# Fitting a helical minibinder to a DUF4433 domain

The site on this bacterial DUF4433 domain-containing protein poses a problem of mixed chemistry. Exposed tryptophans, tyrosines and small alanines lie among arginines and aspartates, so a partner has to cover nonpolar surface while accommodating charges of both signs. Our candidate is a 74-residue minibinder that presents its third and fourth helices and its C-terminal tail to the site.

Target sequence: MGALFHISDDPAIARFEPRMADGGVPLVWAIDAAHVAHYLLPRDCPRVCFRAGPAATPEDRARLIGPTAARAVVAIEAAWLARAASATLYCYTMPPEGFALRDEVAGYYVSALPAVPLAVRRIDDALAELLGHGVELRVTPSLWPLCDAVAASSLDFSCIRMRNAQPRGEGLGA

Starting binder: MTAEEVIKKFKEILESEDYSSEALLELLKENPELMTFKVLKEFMKLMAQWYRKTKKFTDEDQEVYNYIDDLQFF

In silico complex, binder last:
């Protein structure tokens, strides 16, 4: 297990307490290094993250990812660009004890135990750091067409905080 | 019920002529131990495929999606 992180806008978390997911066991969440860029955004910022995994077809890669040097795509809505660009975030390095892999595709690790972070680092330019992970940032008027296309594809994906995206049916030119 | 069976049931409800978003929510709430991230992502895939075919997605359908989304994230 490599390094684990928790990204937050709160600078002063002394201990991460397990939180109840609806219908589930209370858990502390962490993300691995390969996927941490998915979280280098304001907490409530909706985002669609995707990459070509082992099952990805050449057709879906060409159609949705295209010719890019990036290892993954992180897409946000235009309405969130200014907030994302100005956000101050904190990267907590999480202790390995008690964490187990929950979702290999998204790089999610969970623990049922409280976790005391090993370190905290302030991030003043979250978008620069996101891009430094070798991911492509896409900014689009509405995430729903991309989210639906990616979810219906052979690509590995995470759709995060989509309740905060513009409502379905709002297209380009509105 | 198994993970494969709950995914199949979710798909059957979506494709039913008398489809009900309440029936989807009931399925999720009755099977909380099966609501792993892998299963929830399959539900999202099914809803995306369903929307592409039907071109209809009500506020009630969106509430099912929001419920799934909340289970994936703390």
């Amino acid at each position: 297990m490599g390094a684990l992180f928790h990204i937050s806008d709160d600078p002063a978390i002394a201990r991460f307490e397990p939180r109840m997911a609806d219908g589930g066991v209370p858990l502390v969440w962490a993300i691995d290094a390969a996927h941490v860029a998915h979280y280098l955004l304001p907490r409530d910022c909706p985002r669609v993250c995707f990459r070509a995994g082992p099952a990805a077809t050449p057709e879906d890669r060409a159609r949705l990812i295209g010719p890019t040097a990036a290892r993954a795509v992180v897409a946000i809505e235009a309405a969130w660009l200014a907030r994302a660009a100005s956000a101050t975030l904190y990267c907590y390095t999480m202790p390995p004890e008690g964490f187990a892999l929950r979702d290999e595709v998204a790089g999610y690790y969970v623990s049922a135990l409280p976790a005391v972070p090993l370190a905290v680092r302030r991030i003043d330019d979250a978008l620069a750091e996101l891009l430094g992970h070798g991911v492509e940032l896409r900014v689009t008027p509405s995430l729903w067409p991309l989210c639906d296309a990616v979810a219906a594809s052979s690509l590995d994906f995470s759709c995060i905080r989509m309740r905060n995206a513009q409502p379905r049916g709002e297209g380009l030119g509105a | 019920m198994t993970a494969e069976e709950v995914i199949k049931k979710f798909k059957e409800i979506l494709e039913s002529e008398d489809y009900s978003s309440e029936a989807l929510l009931e399925l999720l709430k009755e099977n909380p131990e099966l609501m792993t991230f892998k299963v929830l992502k399959e539900f999202m895939k099914l809803m995306a495929q369903w929307y592409r075919k039907t071109k209809k997605f009500t506020d009630e359908d969106q509430e099912v999606y929001n419920y799934i989304d909340d289970l994936q994230f703390f």

All structures and outcomes here are computed from structure predictions, and none is measured. Mutations are always in the binder, and each mutant is built on and compared with the baseline, the best design up to that point.

## 1. Tyr51→Glu

Tyr51, on helix 3, only grazes the target's Asp148 and Arg168. The mutant is predicted to bind less strongly than the baseline. Glu51 puts a carboxylate near target Asp148, so repulsion is the likely cost. The binder's Lys45 also loses its hydrogen bond to the backbone of target Ser153.

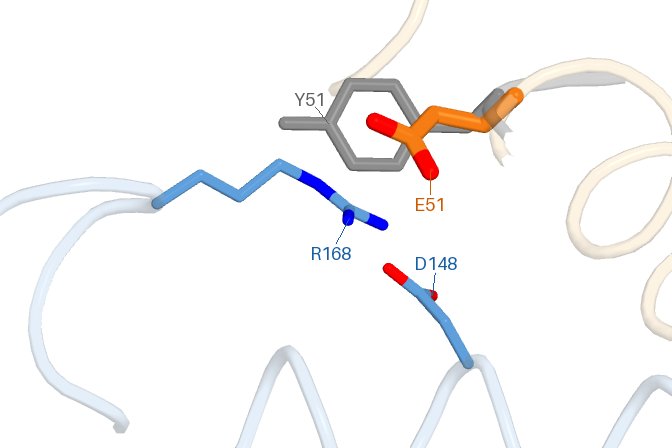
Tyr51→Glu beside target Asp148 and Arg168, with the old side chain in gray, the new one in orange and target residues in blue. Each close-up shows one of several predicted models, with close polar atoms joined by dashes; the description keeps to bonds found in a majority of the models.

## 2. Phe37→Asn

Phe37, at the start of helix 3, lies against the target's Trp29, Asp103 and Tyr108. Computed against the baseline, binding comes out about flat. Asn37 still meets Asp103 and Tyr108 but gives up Trp29, which suggests that the aromatic ring adds little. Phenylalanine stays for now.

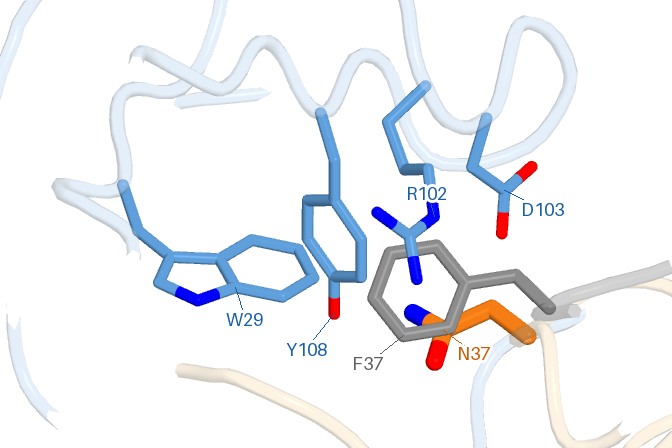
Phe37→Asn with target Trp29, Arg102, Asp103 and Tyr108.

## 3. Pro32→Leu + Asp69→Tyr

Pro32 sits in a loop against target Gly23, while Asp69, on helix 4, lightly skirts the target segment from Cys159 to Arg163. Together these mutations greatly weaken the predicted interaction. The model cannot place the binder reliably, so there are no new contacts to read. A loosened loop or a bulky ring crowding the target could each be responsible.

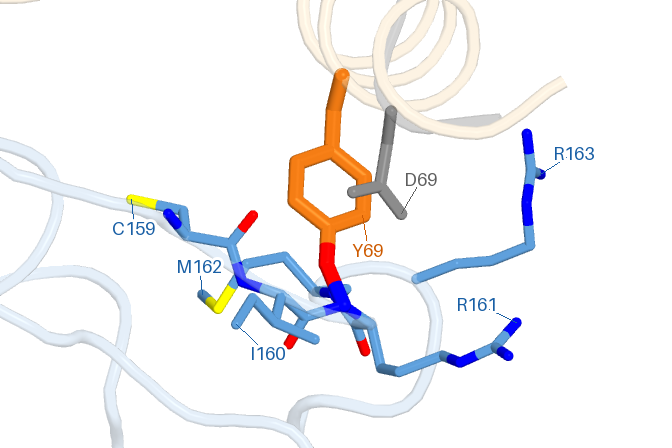
Asp69→Tyr with the target segment from Cys159 to Arg163.

## 4. Phe37→Pro + Tyr67→Asn

Phe37 rests on the target's Trp29, Asp103 and Tyr108, and Tyr67, on helix 4, just brushes target Asp22. On this prediction, the pair would make binding stronger, and it becomes the baseline.

Pro37 lies against Trp29 and Tyr108, while Asn67 has no persistent partner. Proline is well tolerated in a helix's first turn and stacks nicely on aromatic faces, so it is a plausible contributor. Neither mutation is tested alone, however, and the gain belongs to the pair.

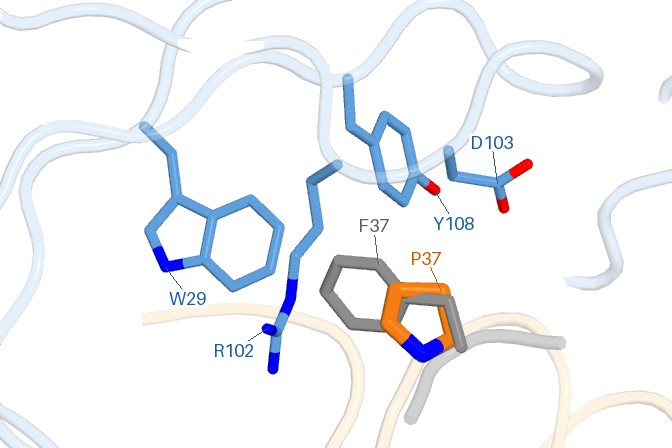
Phe37→Pro with target Trp29, Arg102, Asp103 and Tyr108.

## 5. Gln62→Glu

Gln62, on helix 4, leans on target Trp144. For glutamate here, the computed call is much worse. Glu62 holds no lasting contact with the target. The two side chains have nearly the same shape, so the likely trouble is charge: a carboxylate is harder to strip of water than an amide, and the face of an indole offers little in return.

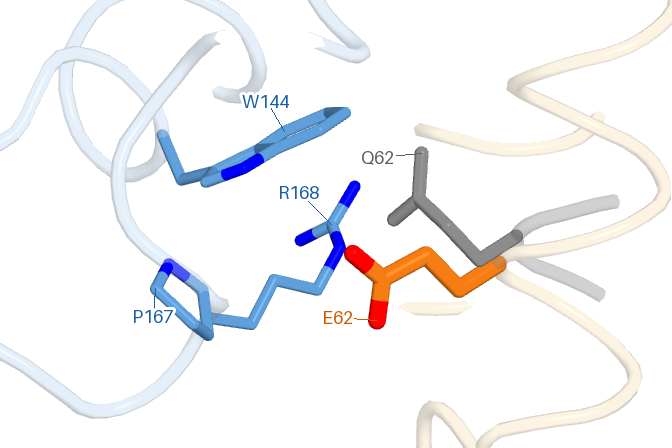
Gln62→Glu with target Trp144, Pro167 and Arg168.

## 6. Gln62→Asn

This mutation keeps the amide that rests on target Trp144 but shortens its stalk by one methylene. The prediction makes it a likely setback. Asn62 leaves the tryptophan and only grazes target Arg168, and the binder's Lys45 loses its bond to the target's Ser153 backbone. Apparently the amide also needs glutamine's reach.

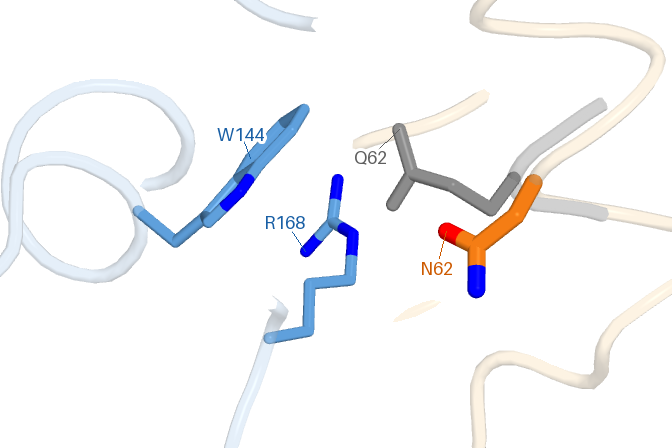
Gln62→Asn with target Trp144 and Arg168.

## 7. Gln62→Phe

Here an aromatic ring replaces the glutamine lying on target Trp144. The modelled mutant binds far less strongly than the baseline, and no reliable arrangement of the complex emerges. A rigid, wider side chain may simply not fit. Taken together, the substitutions at 62 suggest a need for something long, slender and neutral, and glutamine stays.

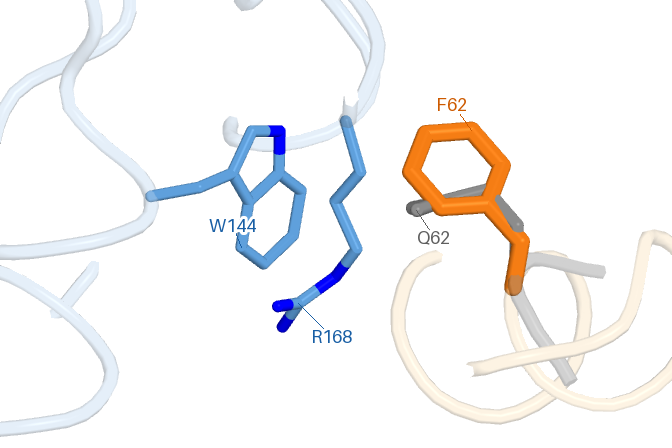
Gln62→Phe with target Trp144 and Arg168.

## 8. Asn66→Gln + Asp70→Trp

Asn66 and Asp70, a turn apart on helix 4, both touch target Arg163, the aspartate through a salt bridge. The computed outcome is strongly negative for binding. Gln66 hardly reaches the arginine, and Trp70 lies against target Asp22 instead. Losing the salt bridge is the obvious suspect, though the longer side chain at 66 may share the blame.

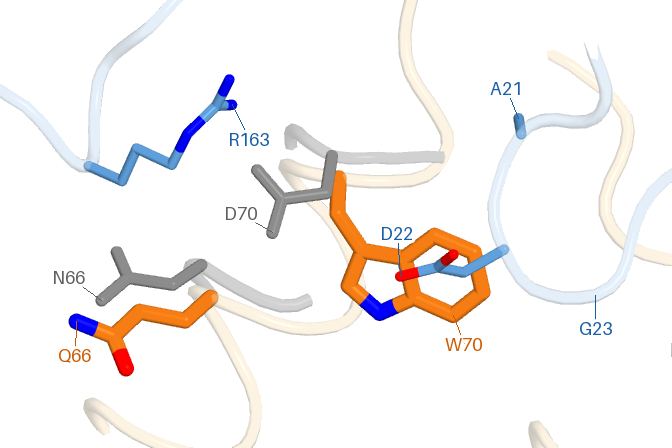
Asn66→Gln + Asp70→Trp with target Ala21, Asp22, Gly23 and Arg163.

## 9. Lys55→Met

Lys55 lies in the loop between helices 3 and 4 and has no consistent target partner. Methionine here greatly strengthens the predicted interaction, and this mutant becomes the baseline. Met55 has no consistent partner either, so the contacts do not explain the gain. Removing a positive charge near an arginine-rich surface might help, as might a better-settled loop, but both are conjecture.

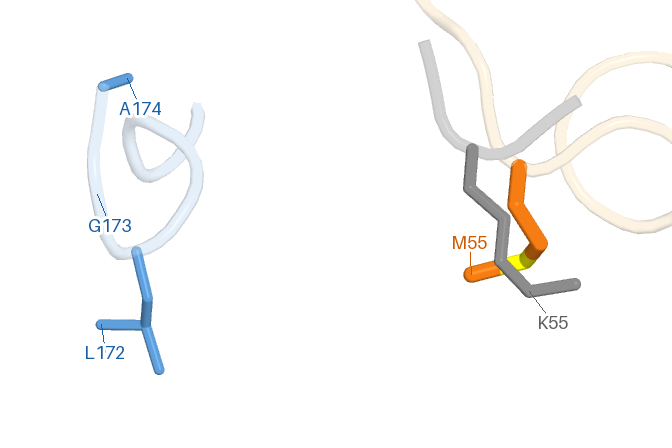
Lys55→Met with target Leu172, Gly173 and Ala174.

## 10. Pro32→Lys

Pro32 sits against target Gly23 from the loop before helix 3. On this prediction, lysine would make binding weaker. Lys32 does form a salt bridge with target Asp22, but the binder's Phe74 loses its contact with target Tyr108. An exposed ion pair is often worth little, and it may not repay the loss of proline's rigidity. That would also fit the earlier mutant carrying Leu32.

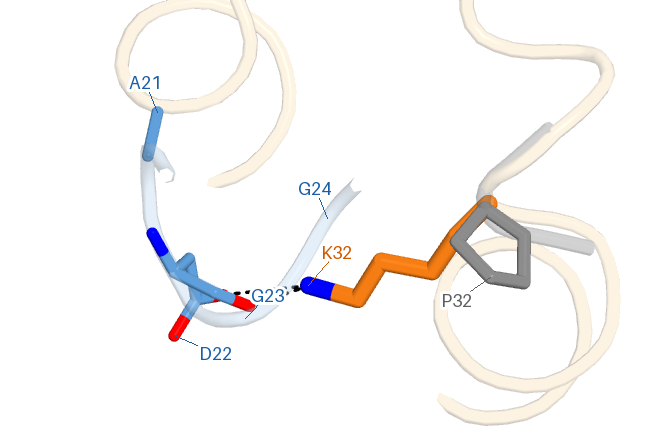
Pro32→Lys with the target loop from Ala21 to Gly24.

## 11. Lys45→Tyr

Lys45, midway along helix 3, lies over target Ala151 and hydrogen-bonds to the backbone of Ala151 and Ser153. The modelled verdict on tyrosine is far worse, with no trustworthy placement of the binder. Those target residues lie at the end of a helix, where free carbonyls welcome an ammonium group. Tyrosine probably cannot reproduce that cap.

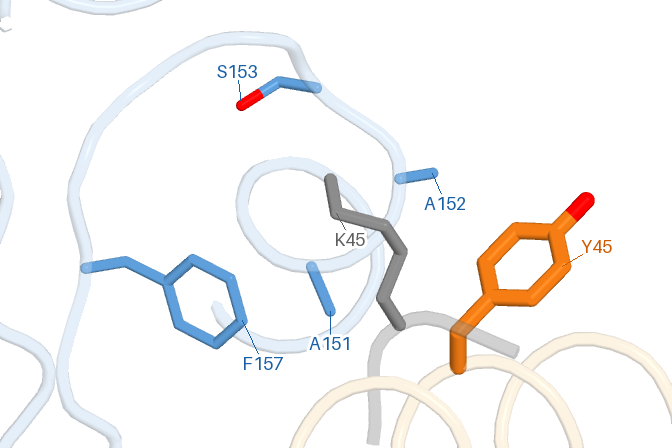
Lys45→Tyr with target Ala151, Ala152, Ser153 and Phe157.

## 12. Lys45→Tyr + Gln49→Met

The same replacement of Lys45, which bonds to the target backbone at Ala151 and Ser153, now comes with a change to Gln49, which rests on target Ala152. The pair is predicted to be a large setback.

Tyr45 and Met49 both settle on Ala152, and the bonds made by Lys45 are gone. The binder's Lys41 picks up a hydrogen bond to the target's Phe157 backbone, but its Gln62 loses one to target Arg168. Nonpolar contact seems a poor substitute for the cap, and the effect of Met49 alone remains unknown.

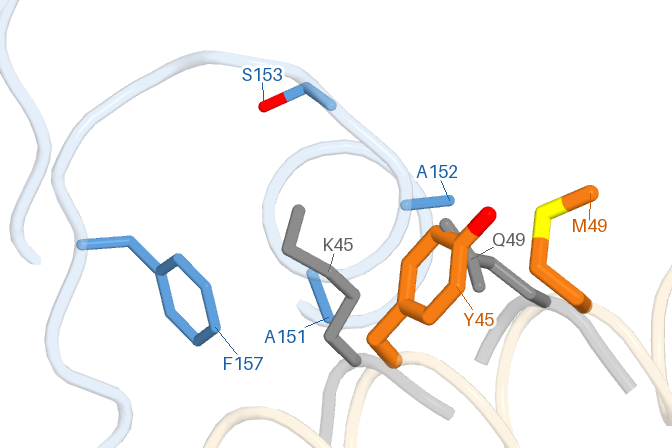
Lys45→Tyr + Gln49→Met with target Ala151, Ala152, Ser153 and Phe157.

## 13. Lys41→Arg

Lys41, on helix 3, forms a salt bridge with target Asp103 and lies against target Phe157. The arginine mutant is expected to bind more strongly than the baseline, and takes its place. Arg41 preserves both interactions and also reaches target Val105. The longer side chain, with its flat guanidinium, probably covers more nonpolar surface while still satisfying the aspartate.

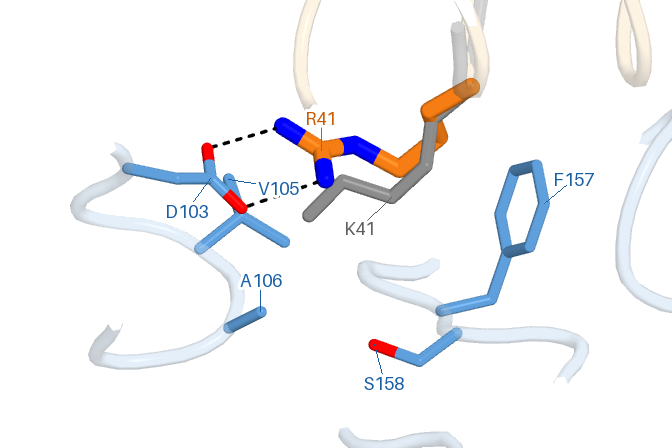
Lys41→Arg with target Asp103, Val105, Ala106, Phe157 and Ser158.

## 14. Pro37→Glu + Phe73→Pro

In this baseline Pro37 nestles among the target's Trp29, Arg102, Asp103 and Tyr108, and Phe73, in the tail, touches target Ala21 and Trp29. Computed against the baseline, the pair is negative for binding.

Glu37 gains a salt bridge with Arg102 but also brings its charge up to Asp103. Pro73 contacts Trp29 and Tyr108 and leaves Ala21, while the binder's Lys45 slips off target Phe157. Mixed electrostatics at 37 or a smaller, stiffer residue in the tail could account for the loss.

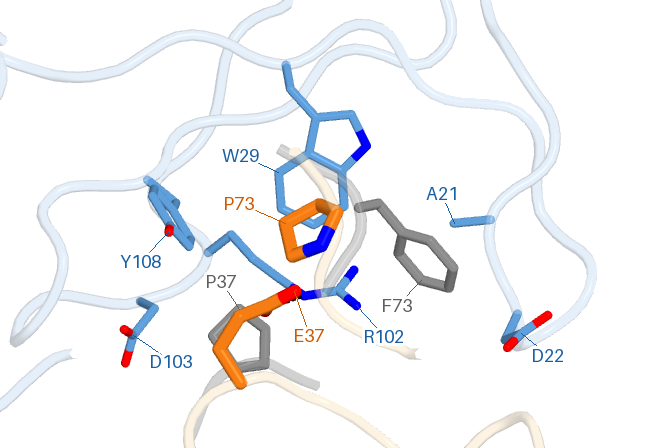
Pro37→Glu + Phe73→Pro with target Ala21, Asp22, Trp29, Arg102, Asp103 and Tyr108.

## 15. Asp69→Asn

Asp69 is now closely engaged, hydrogen-bonding to the target backbone at Arg161, Met162 and Arg163. Swapping its carboxylate for an amide weakens the predicted interaction. Asn69 bonds to the backbone of Cys159 and Met162 instead, and the binder's Tyr65 loses target Met162. A new salt bridge from binder Glu63 to target Arg163 does not make up the difference.

A run of backbone NH groups makes a good nest for an anion, which probably explains why aspartate suits this spot. It may also bear on the earlier mutant carrying Tyr69.

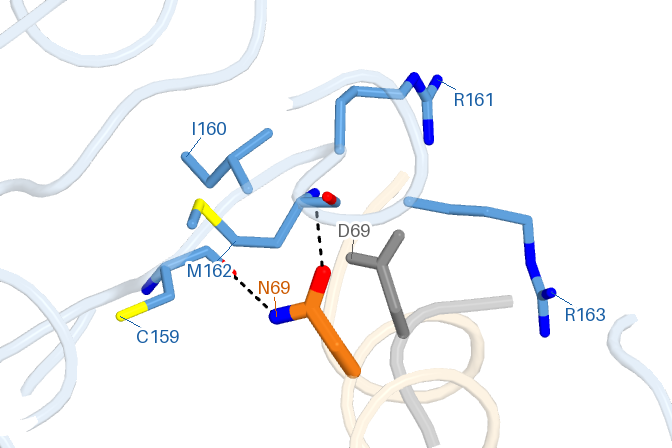
Asp69→Asn with the target segment from Cys159 to Arg163.

## 16. Arg41→Lys + Tyr51→Leu

Arg41 pairs with target Asp103 and covers Val105 and Phe157, while Tyr51 now rests on target Asp148. On this prediction, the two mutations would make binding much weaker.

Lys41 stays on Phe157 and bonds to its backbone, but loses Val105 and the salt bridge. Leu51 scarcely reaches target Asp148 and Arg168, and the binder's Lys45 loses its bond to target Ala151. Since arginine has already outperformed lysine at 41, the reversion probably contributes, but leucine's share cannot be separated.

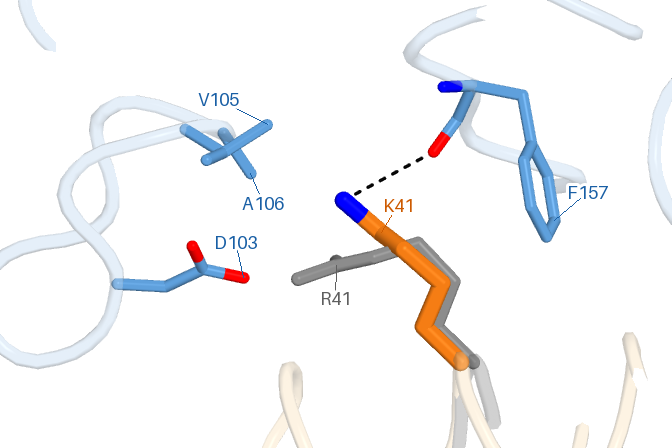
Arg41→Lys with target Asp103, Val105, Ala106 and Phe157.

## 17. Asp59→Lys

Asp59, early in helix 4, makes no sustained contact with the target. The computed call on reversing its charge is no real difference, and the baseline stands. Lys59 finds no partner either, as one would expect of a position facing solvent. The binder's Phe73 picks up target Arg19, with no evident benefit.

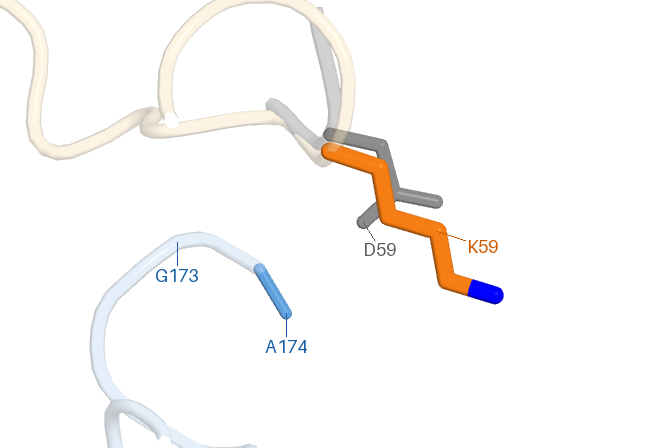
Asp59→Lys with target Gly173 and Ala174.

## 18. Asp59→Asn

The same unpartnered aspartate now becomes a neutral amide. This is likely a setback for predicted binding. Asn59 also stays clear of the target, but elsewhere the binder's Lys45 and Tyr65 lose target Phe157 and Met162, respectively, while its Met44 gains Cys159. Losing the negative charge cannot be the whole reason, since lysine is tolerated, and the local contacts offer no explanation.

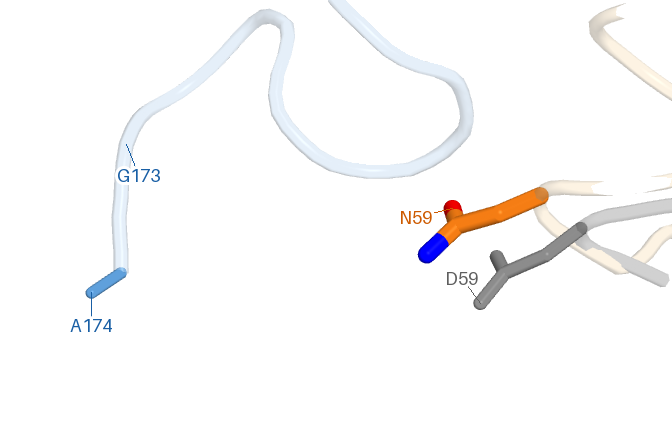
Asp59→Asn with target Gly173 and Ala174.

## The best design

The best design is mutant 13, which carries Phe37→Pro + Lys41→Arg + Lys55→Met + Tyr67→Asn. It is predicted to bind far better than the starting design, and its interface is modelled with confidence.

Final binder: MTAEEVIKKFKEILESEDYSSEALLELLKENPELMTPKVLREFMKLMAQWYRKTMKFTDEDQEVYNNIDDLQFF

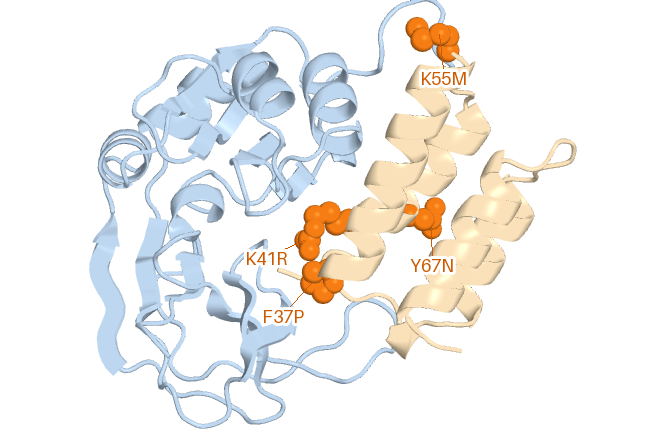
The final complex, with the target in pale blue, the binder in pale orange and the side chains that differ from the start as orange spheres.

## What this target wants

Along helix 3, the predictions favor positive side chains with specific partners: arginine at 41 for the target's Asp103, Val105 and Phe157, and lysine at 45 for its backbone at Ala151 and Ser153. Position 37 needs no large aromatic, and proline, adopted together with Asn67, fits against target Trp29 and Tyr108.

Along helix 4, they favor glutamine at 62 against target Trp144 and aspartate at 69 for the target backbone from Arg161 to Arg163. Asn66 and Asp70, tested only together, are best left to engage target Arg163. The binder's Tyr65 covers target Trp144 and Met162, and its Phe73 and Phe74 gather around target Trp29, though none of these is varied alone. In the loops, proline is preferred at 32 and methionine at 55, the latter for reasons the contacts do not reveal.

The predictions discourage an acid at 51 beside target Asp148, aromatic rings at 45 or 62, a shorter or charged side chain at 62, and asparagine at 59 or 69. They also warn against judging a mutation by a new salt bridge: here several mutants gain one, give up packing or backbone hydrogen bonds, and come out with weaker predicted binding.